Biochemist: The target is a GreA/GreB family elongation factor from Verrucomicrobiota, and the sequence here may be only one domain of it.
Target: MQKAPLRDAIIAQLHRELDLQKRAAQDARDEATSAESKAEGQYDMRGQEAAYLAEGQARLAAEVAESIAAYQALPLPDFSNDSVAAIGALITLEAKGKRGLYFLGPRHGGLEAQAGDLHFTVVTPSSPLGRQLLGRRVGDVVQLPGRGGPLPHTIVALA
The starting binder is a 77-residue minibinder.
Start: SEEKKKKVKKIIKEIKRKINRNLKRIFKKYKKDREKILNALRKLITKEVEKRGAKNPDDVMDRLMIYFQIKVDEYLD

Predicted complex (target, then binder):
Amino acid sequence: MQKAPLRDAIIAQLHRELDLQKRAAQDARDEATSAESKAEGQYDMRGQEAAYLAEGQARLAAEVAESIAAYQALPLPDFSNDSVAAIGALITLEAKGKRGLYFLGPRHGGLEAQAGDLHFTVVTPSSPLGRQLLGRRVGDVVQLPGRGGPLPHTIVALA
Amino acid sequence: SEEKKKKVKKIIKEIKRKINRNLKRIFKKYKKDREKILNALRKLITKEVEKRGAKNPDDVMDRLMIYFQIKVDEYLD
Repeated sequence: MQKAPLRDAIIAQLHRELDLQKRAAQDARDEATSAESKAEGQYDMRGQEAAYLAEGQARLAAEVAESIAAYQALPLPDFSNDSVAAIGALITLEAKGKRGLYFLGPRHGGLEAQAGDLHFTVVTPSSPLGRQLLGRRVGDVVQLPGRGGPLPHTIVALA
Repeated sequence: SEEKKKKVKKIIKEIKRKINRNLKRIFKKYKKDREKILNALRKLITKEVEKRGAKNPDDVMDRLMIYFQIKVDEYLD
């Protein structure tokens, strides 16, 4: 399977998030420096709150930009069903006859992306699910949340 | 069977969209307390699944719980 489209889909989704974060940061900065905010000088509490929010949004945008860089630099090694799961793997999990696709990525877990007909979720090695997946093989069982507690899922494919 | 699969996908997509709009508010309300967040999400998901009348609500619930627990755990990490 060619995995460049999966990485490209992740990057495209991150670019959309980055644009939203940059717009939110610019809107907060504009509020902090607006004529209304600066009318009473450096003691305007509305201007200070807007500046604080702008710093928070800028930090979020920087983290998204770091994620984009990480995915742009991400090697895409080939995996087979005889491999162990590692960063860059597309992992298929199955429970109760239903399958889910998970990409083991270096950053930005929880992100959903789509490449063609493939819908997948990014998970990171630092998360509970990602820690279970790292180093596992097809046939191994991992635990995902369910209504009554952890629900076993089987790794049925690596690509 | 294709009609049934399309209906389930639509229900899941709608519930994801509705709950995601409020997700940051839920995180703030419970101050990153994982168990309180997951309990609140479970209640919201149950309500939305019942409201939409899914024929197999257990499968829909399982898929949504997996999705939101991954999002919560990645956020809290």
Every structure and every effect on binding discussed here is computed; none has been measured at the bench.

Biochemist: The first mutant carries D59R, near the start of the binder's third helix. What did D59 touch, and what does the swap do?

Structural biologist: The starting design has no dependable predicted placement on the target, so D59 can't be assigned a partner. D59R is expected to reduce affinity, and the start remains the best design so far. The mutant isn't placed reliably either. The change turns a negative side chain into a longer, positive one, and that reversal of charge may be what hurts.

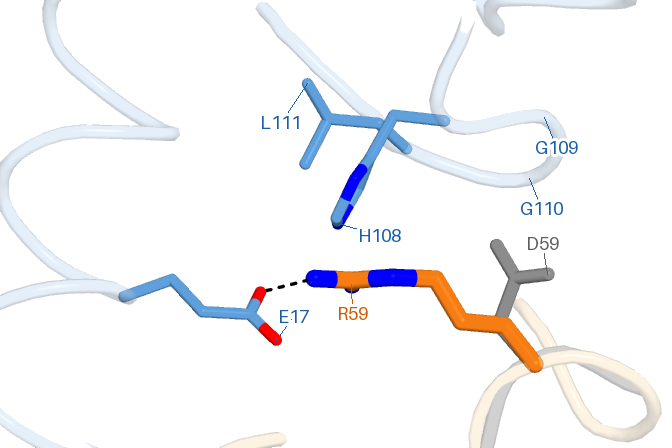
D59R, with the old side chain in gray, the new one in orange and the target's E17, H108, G109, G110 and L111 in blue. Here and below, any dashes link polar atoms that lie close in one sampled model; the description keeps to bonds found in a majority of the models.

Biochemist: Next, on the same starting design, K16L in helix 1 is paired with D58E in helix 3. Does either old residue have a known contact?

Structural biologist: Neither does, for the same lack of a trustworthy pose. The double mutant is inferior by the score and is dropped. K16L removes a positive charge, while D58E keeps its negative charge and only lengthens the side chain. The loss of charge looks the likelier problem, but this mutant alone can't separate the two.

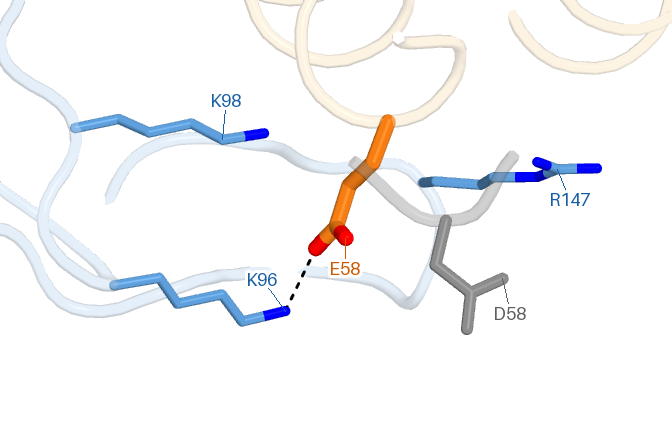
The D58E change, shown with K96, K98 and R147 of the target.

Biochemist: D73E sits near the end of helix 3. It keeps the acid and adds a little length. What follows?

Structural biologist: The modelled interaction gets weaker, so D73 stays. There is still no reliable placement before or after, and so no contact to blame. Since the charge is the same, the extra length is the natural suspect.

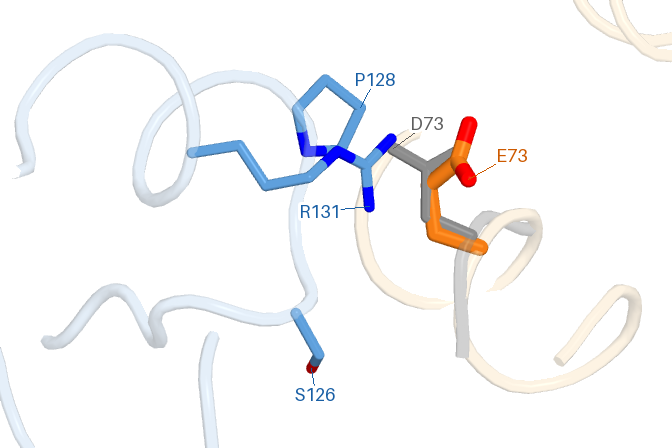
D73E, with the old binder laid onto the new pose and the target's S126, P128 and R131 drawn.

Biochemist: Now D58E again, this time without K16L. How does it compare with the best design so far?

Structural biologist: It comes out about level, and it isn't carried forward. The contacts of D58 and E58 are both unresolved, but the acid is kept, which fits a neutral result. It also suggests that the drop in the earlier pair came mostly from K16L, or from the two changes acting together.

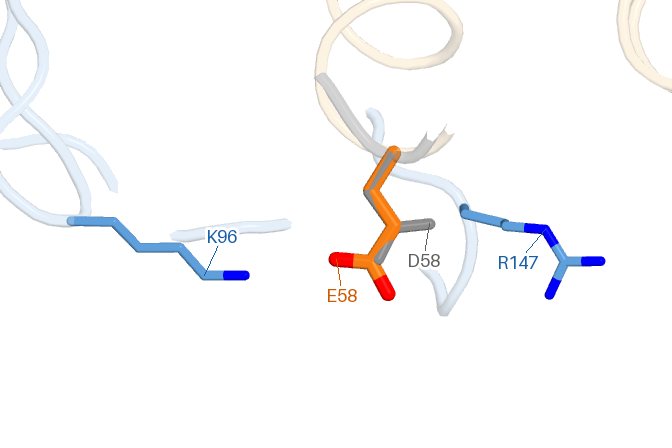
D58E on its own, with the old binder laid onto the new pose, near the target's K96 and R147.

Biochemist: The next mutant joins R42A in helix 2 to E74P in helix 3. What were R42 and E74 doing?

Structural biologist: That can't be read from the starting model. The pair is expected to reduce affinity, and both old residues are kept. Proline tends to disrupt a helix, and alanine gives up arginine's charge and reach, so either change could be harmful. Nothing here isolates one from the other.

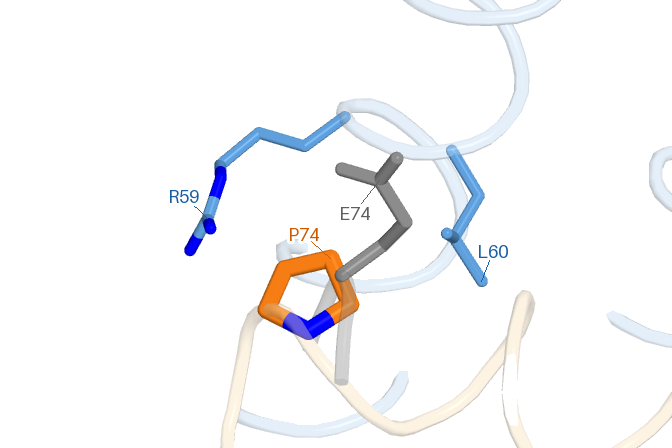
The E74P change, with the old binder laid onto the new pose and the target's R59 and L60 drawn.

Biochemist: Then Q69L, also in helix 3, swaps a polar side chain for a greasy one of similar size. Does that help?

Structural biologist: No, it is inferior by the score, and Q69 is retained. The partners of this position are undefined in both models. Losing the polar group is the plain chemical difference, so position 69 may prefer to stay polar.

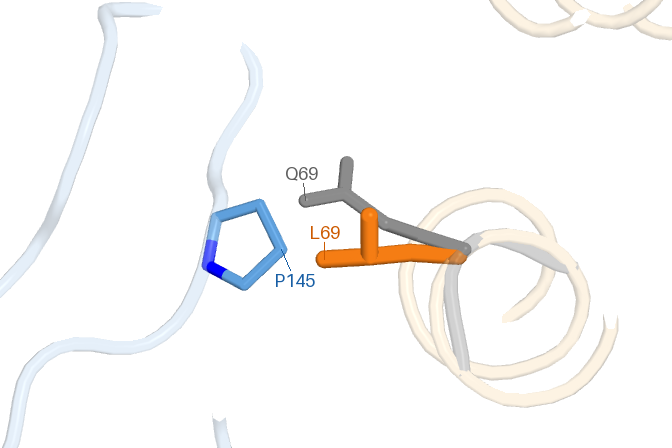
Q69L, with the old binder laid onto the new pose, beside P145 of the target.

Biochemist: What about D62W, in the middle of helix 3? It trades a small acid for the bulkiest side chain available.

Structural biologist: The predicted binding weakens, and the best design so far is unchanged. D62 had no assignable contact, and W62 has none that can be trusted. The mutant loses a negative charge and gains a lot of bulk, and either could be the cause.

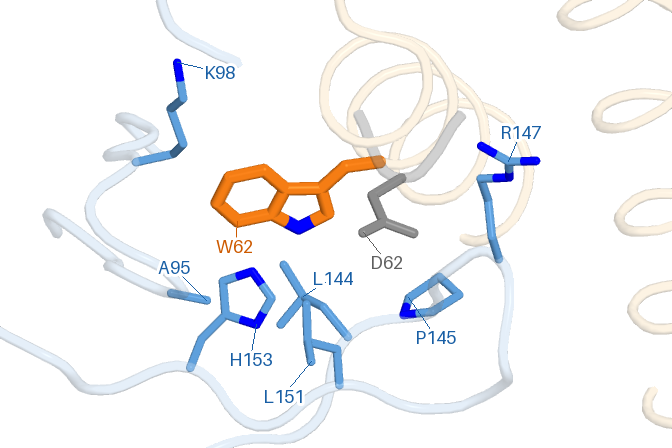
D62W, with the target's A95, K98, L144, P145, R147, L151 and H153 in blue.

Biochemist: Q69I and E74Q come together next, both in helix 3. One position turns greasy, and the other loses its charge but keeps its size.

Structural biologist: This mutant also ranks below the best design so far, so Q69 and E74 both remain. Contacts are again unresolved on either side of the change. A second greasy residue at 69 has now gone with a loss, but E74Q is present too and may share the blame.

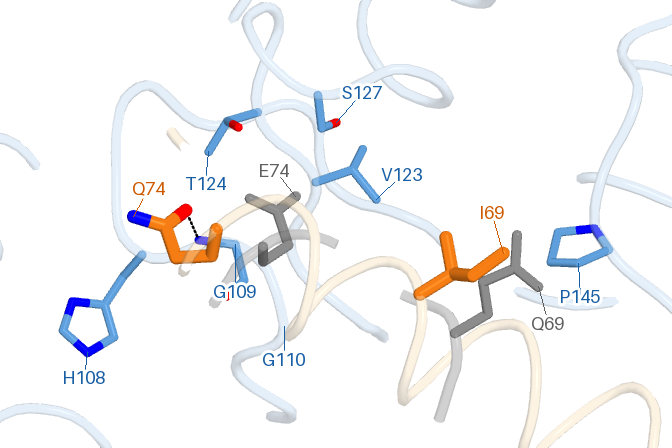
E74Q and Q69I, with H108, G109, G110, V123, T124, S127 and P145 of the target.

Biochemist: The next pair, D62N and E74N, removes two negative charges from helix 3 at once. Is the charge needed?

Structural biologist: Possibly. The double mutant is expected to reduce affinity and is set aside. Neither the acids nor the asparagines have a dependable position against the target. Losing negative charge is common to both changes, though E74N also shortens its side chain, and the two effects can't be split.

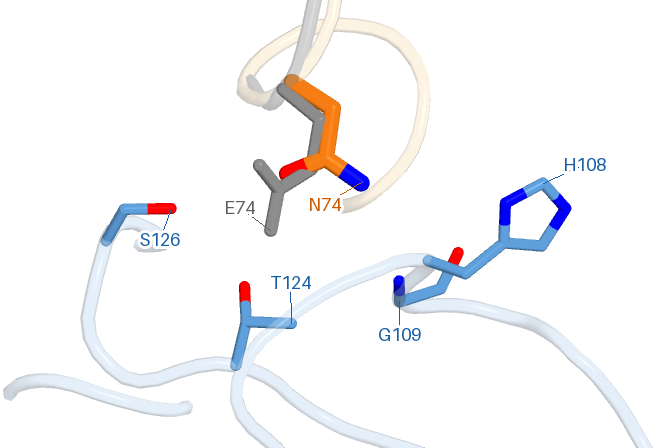
The E74N change, with the old binder laid onto the new pose and the target's H108, G109, T124 and S126 drawn.

Biochemist: I70S replaces a greasy helix 3 residue with a small polar one. What did I70 contact, and what happens?

Structural biologist: Its contact can't be named in the starting model. The mutant is inferior by the score, and I70 stays. Serine is smaller and more polar, so a loss of greasy surface is a reasonable explanation, even without a pose to confirm it.

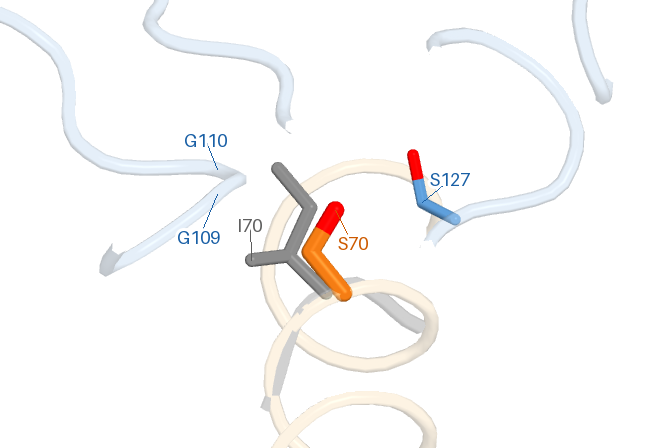
I70S, with the old binder laid onto the new pose, near G109, G110 and S127 of the target.

Biochemist: Back to position 74, with E74D alone. The acid is kept and the side chain is one carbon shorter. The old E74 still has no assignable partner, I take it?

Structural biologist: Correct. The change is superior by a large margin, and E74D is carried forward. The complex now has a confident predicted pose, in which D74 hydrogen-bonds to the backbone of the target's G109 and touches that glycine. A short acid probably suits this spot: glutamate has the charge but is longer, and asparagine, tried only alongside D62N, is short but uncharged.

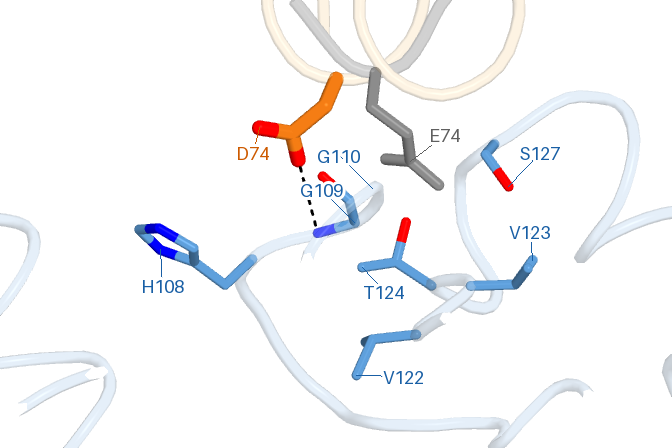
E74D, with the target's H108, G109, G110, V122, V123, T124 and S127 in blue.

Biochemist: With a usable pose, Y67K can be read directly. In helix 3, Y67 lies against the target's E112. What does lysine do there?

Structural biologist: The modelled interaction gets weaker, so Y67 is kept. Yet K67 still touches E112 and adds a hydrogen bond to the backbone of G110, while I70 picks up G109 and L129. The contact list therefore doesn't explain the loss. What lysine lacks is the aromatic ring, which may matter more than the added bond.

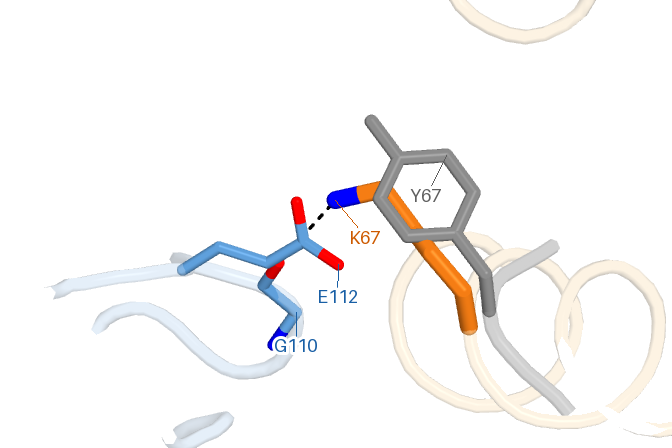
Y67K, beside G110 and E112 of the target.

Biochemist: N56E and D77Q are made together. N56, in the loop before helix 3, has no steady target contact, while D77, at the very end of the chain, hydrogen-bonds to S126. How does the pair fare?

Structural biologist: It is expected to enhance affinity, and both changes join the best design so far. E56 forms a salt bridge with the target's K98, and Q77 hydrogen-bonds to T124 as well as S126. Elsewhere, D59 also pairs with K98, and I70 reaches T121. Placing a negative charge near a lysine makes sense, but the gain belongs to the pair, since neither change is tested alone.

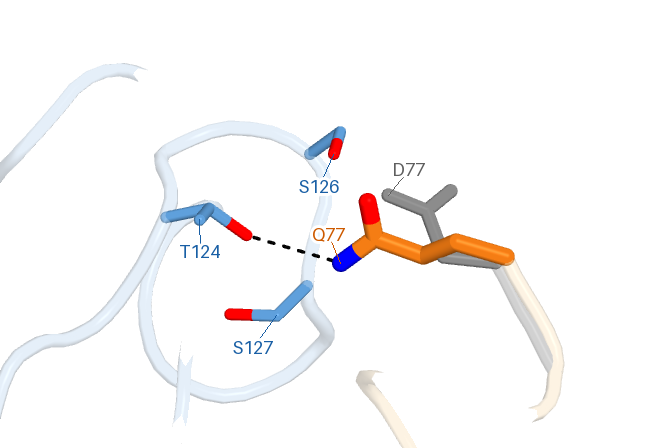
The D77Q change, with T124, S126 and S127 of the target.

Biochemist: V8A trims a side chain in helix 1, where V8 has no steady contact with the target. Does it matter?

Structural biologist: Hardly. The score is about the same, and V8 is kept. A8 doesn't meet the target either, so a neutral result is what one would expect from a position away from the interface.

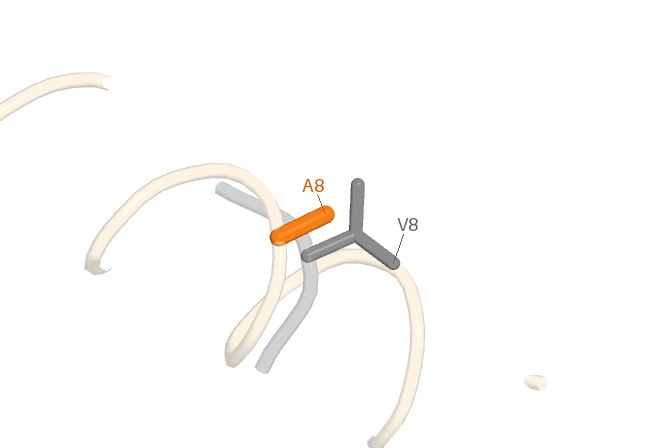
V8A, where no target residue is close enough to be drawn.

Biochemist: Q69Y returns to helix 3. Q69 now rests against the target's P145, and a tyrosine would put an aromatic ring there.

Structural biologist: It is inferior by a wide margin, and Q69 stays. Y69 still meets P145, but R42 loses its hydrogen bonds to the backbone of G146 and R147, and I70 lets go of T121. Tyrosine is much bulkier than glutamine, so it may be disturbing neighbouring contacts even as it keeps its own.

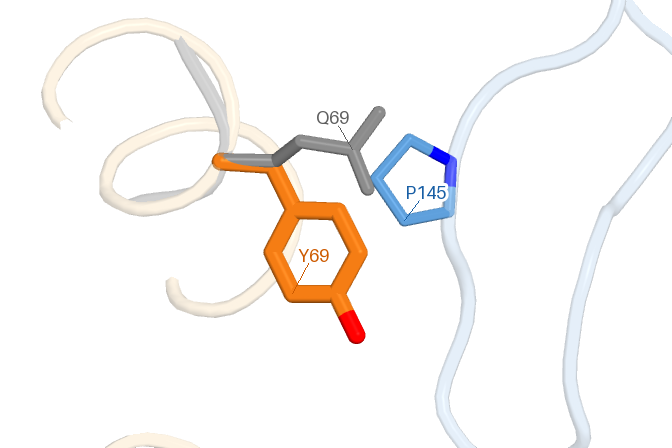
Q69Y, with P145 of the target in blue.

Biochemist: And Y67R? The tyrosine touches E112, and arginine would offer that acid an opposite charge.

Structural biologist: The predicted affinity falls sharply, and the best design so far keeps Y67. R67 does form the salt bridge with E112 while staying in contact with it, and I70 gains V123. Against that, R42 loses both backbone hydrogen bonds, to G146 and R147, and M65 loses P145. As with lysine, a positive charge doesn't seem to make up for the missing aromatic ring.

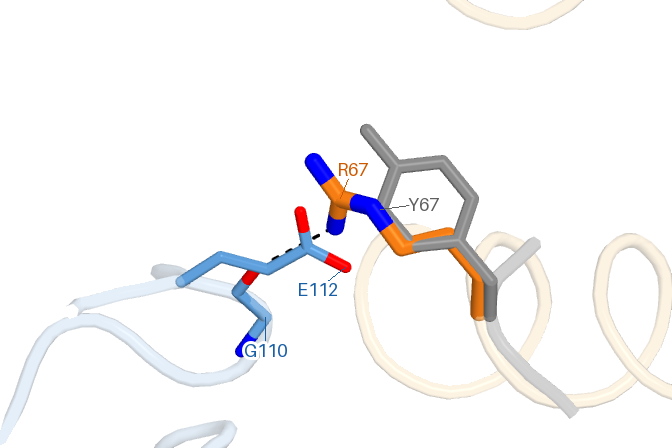
Y67R, near G110 and E112 of the target.

Biochemist: M61S is next, in the first half of helix 3. M61 lies against the target's R147. What does a small polar residue do in its place?

Structural biologist: The modelled interaction becomes much weaker, so M61 is retained. S61 still touches R147, and several neighbours gain contacts: D58 with R147, D62 with L151 and M65 with G146. R42, however, loses its hydrogen bond to the backbone of G146. Serine covers far less surface than methionine, which is a likely part of the cost.

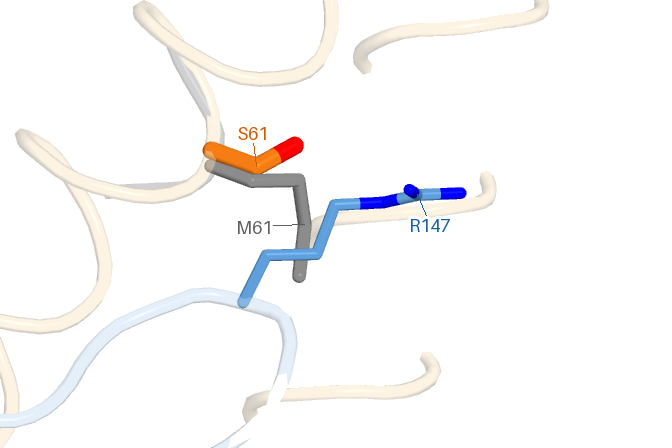
M61S, with R147 of the target in blue.

Biochemist: One turn further along the helix, M65L exchanges one greasy side chain for another. M65 touches P145. Does the shape make a difference?

Structural biologist: It seems to. The mutant is superior by the score, and M65L is carried forward. L65 keeps P145 and adds G146, although D59 gives up its salt bridge with K98. Leucine's more compact, branched side chain may simply fit this patch better, and the gain comes despite the lost salt bridge.

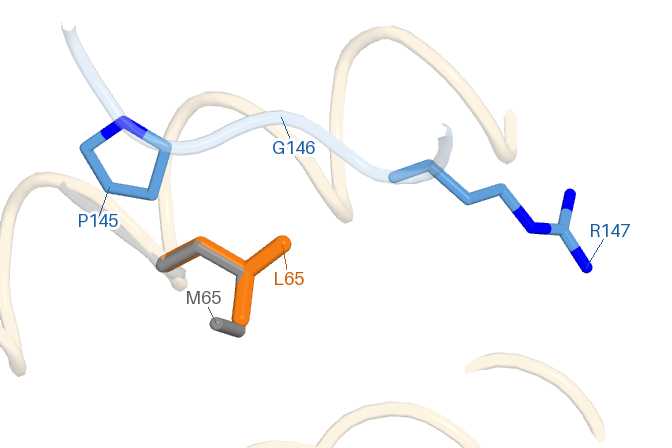
M65L, beside the target's P145, G146 and R147.

Biochemist: Y67K now comes back together with Q69W. In the best design so far, Y67 touches E112 and Q69 touches P145. Can a large ring at 69 offset the lysine at 67?

Structural biologist: Not by the predictions: the double mutant is far inferior, and neither change is kept. K67 again hydrogen-bonds to the backbone of G110 and stays on E112, while W69 covers L144 as well as P145. I70 gains G109 and V123 but loses T121. More contacts don't bring a better score here. Y67K alone was also unfavorable, so lysine probably contributes, but the share due to tryptophan is unknown.

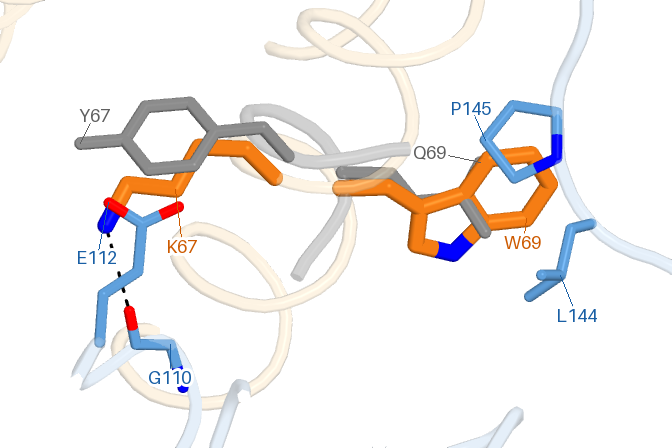
Q69W and Y67K, with G110, E112, L144 and P145 of the target.

Biochemist: Which design is best overall, then, and what does it carry?

Structural biologist: It is the one with E74D, N56E, D77Q and M65L, and it is predicted to be far superior to the start, with a confident interface.
Final: SEEKKKKVKKIIKEIKRKINRNLKRIFKKYKKDREKILNALRKLITKEVEKRGAKEPDDVMDRLLIYFQIKVDDYLQ

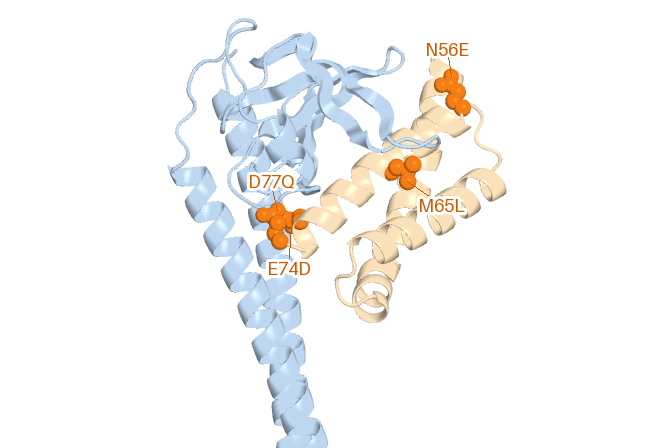
The whole final complex, with the target in pale blue, the binder in pale orange and the side chains that differ from the start as orange spheres.

Biochemist: What does this target want from a binder?

Structural biologist: The predictions favor a helix, here the binder's third, with a greasy stripe flanked by acids. In the stripe, I66 meets the target's Y102, L144 and P145, and I70 meets Y102, G110, T121 and L129. L65 covers P145 and G146, and M61 covers R147. These positions call for greasy side chains; serine is unfavorable at both 61 and 70.

The acids answer the target's positive residues. In the final model E56 pairs with K98, D58 with R147, and D62 with K96. Position 58 appears to tolerate either acid, while losing the acid at 62 goes with a worse score, though asparagine there was tried only in a pair. Position 74 wants a short acid, aspartate, against G109. D73, beside P128, is also better left short.

Biochemist: And the remaining positions, and the things to avoid?

Structural biologist: Keep an aromatic residue at 67, against E112: lysine and arginine both score worse despite their added polar contacts. Keep glutamine at 69, because every greasy or aromatic replacement tried there goes with a loss, two of them in pairs. Positive residues do have a place, with K16 pairing with E112 and R42 holding the backbone of G146 and R147, but each was replaced only alongside another change, so their importance is less certain. Above all, the predictions advise against judging a change by its new contacts alone, since several mutants gain contacts and still rank lower.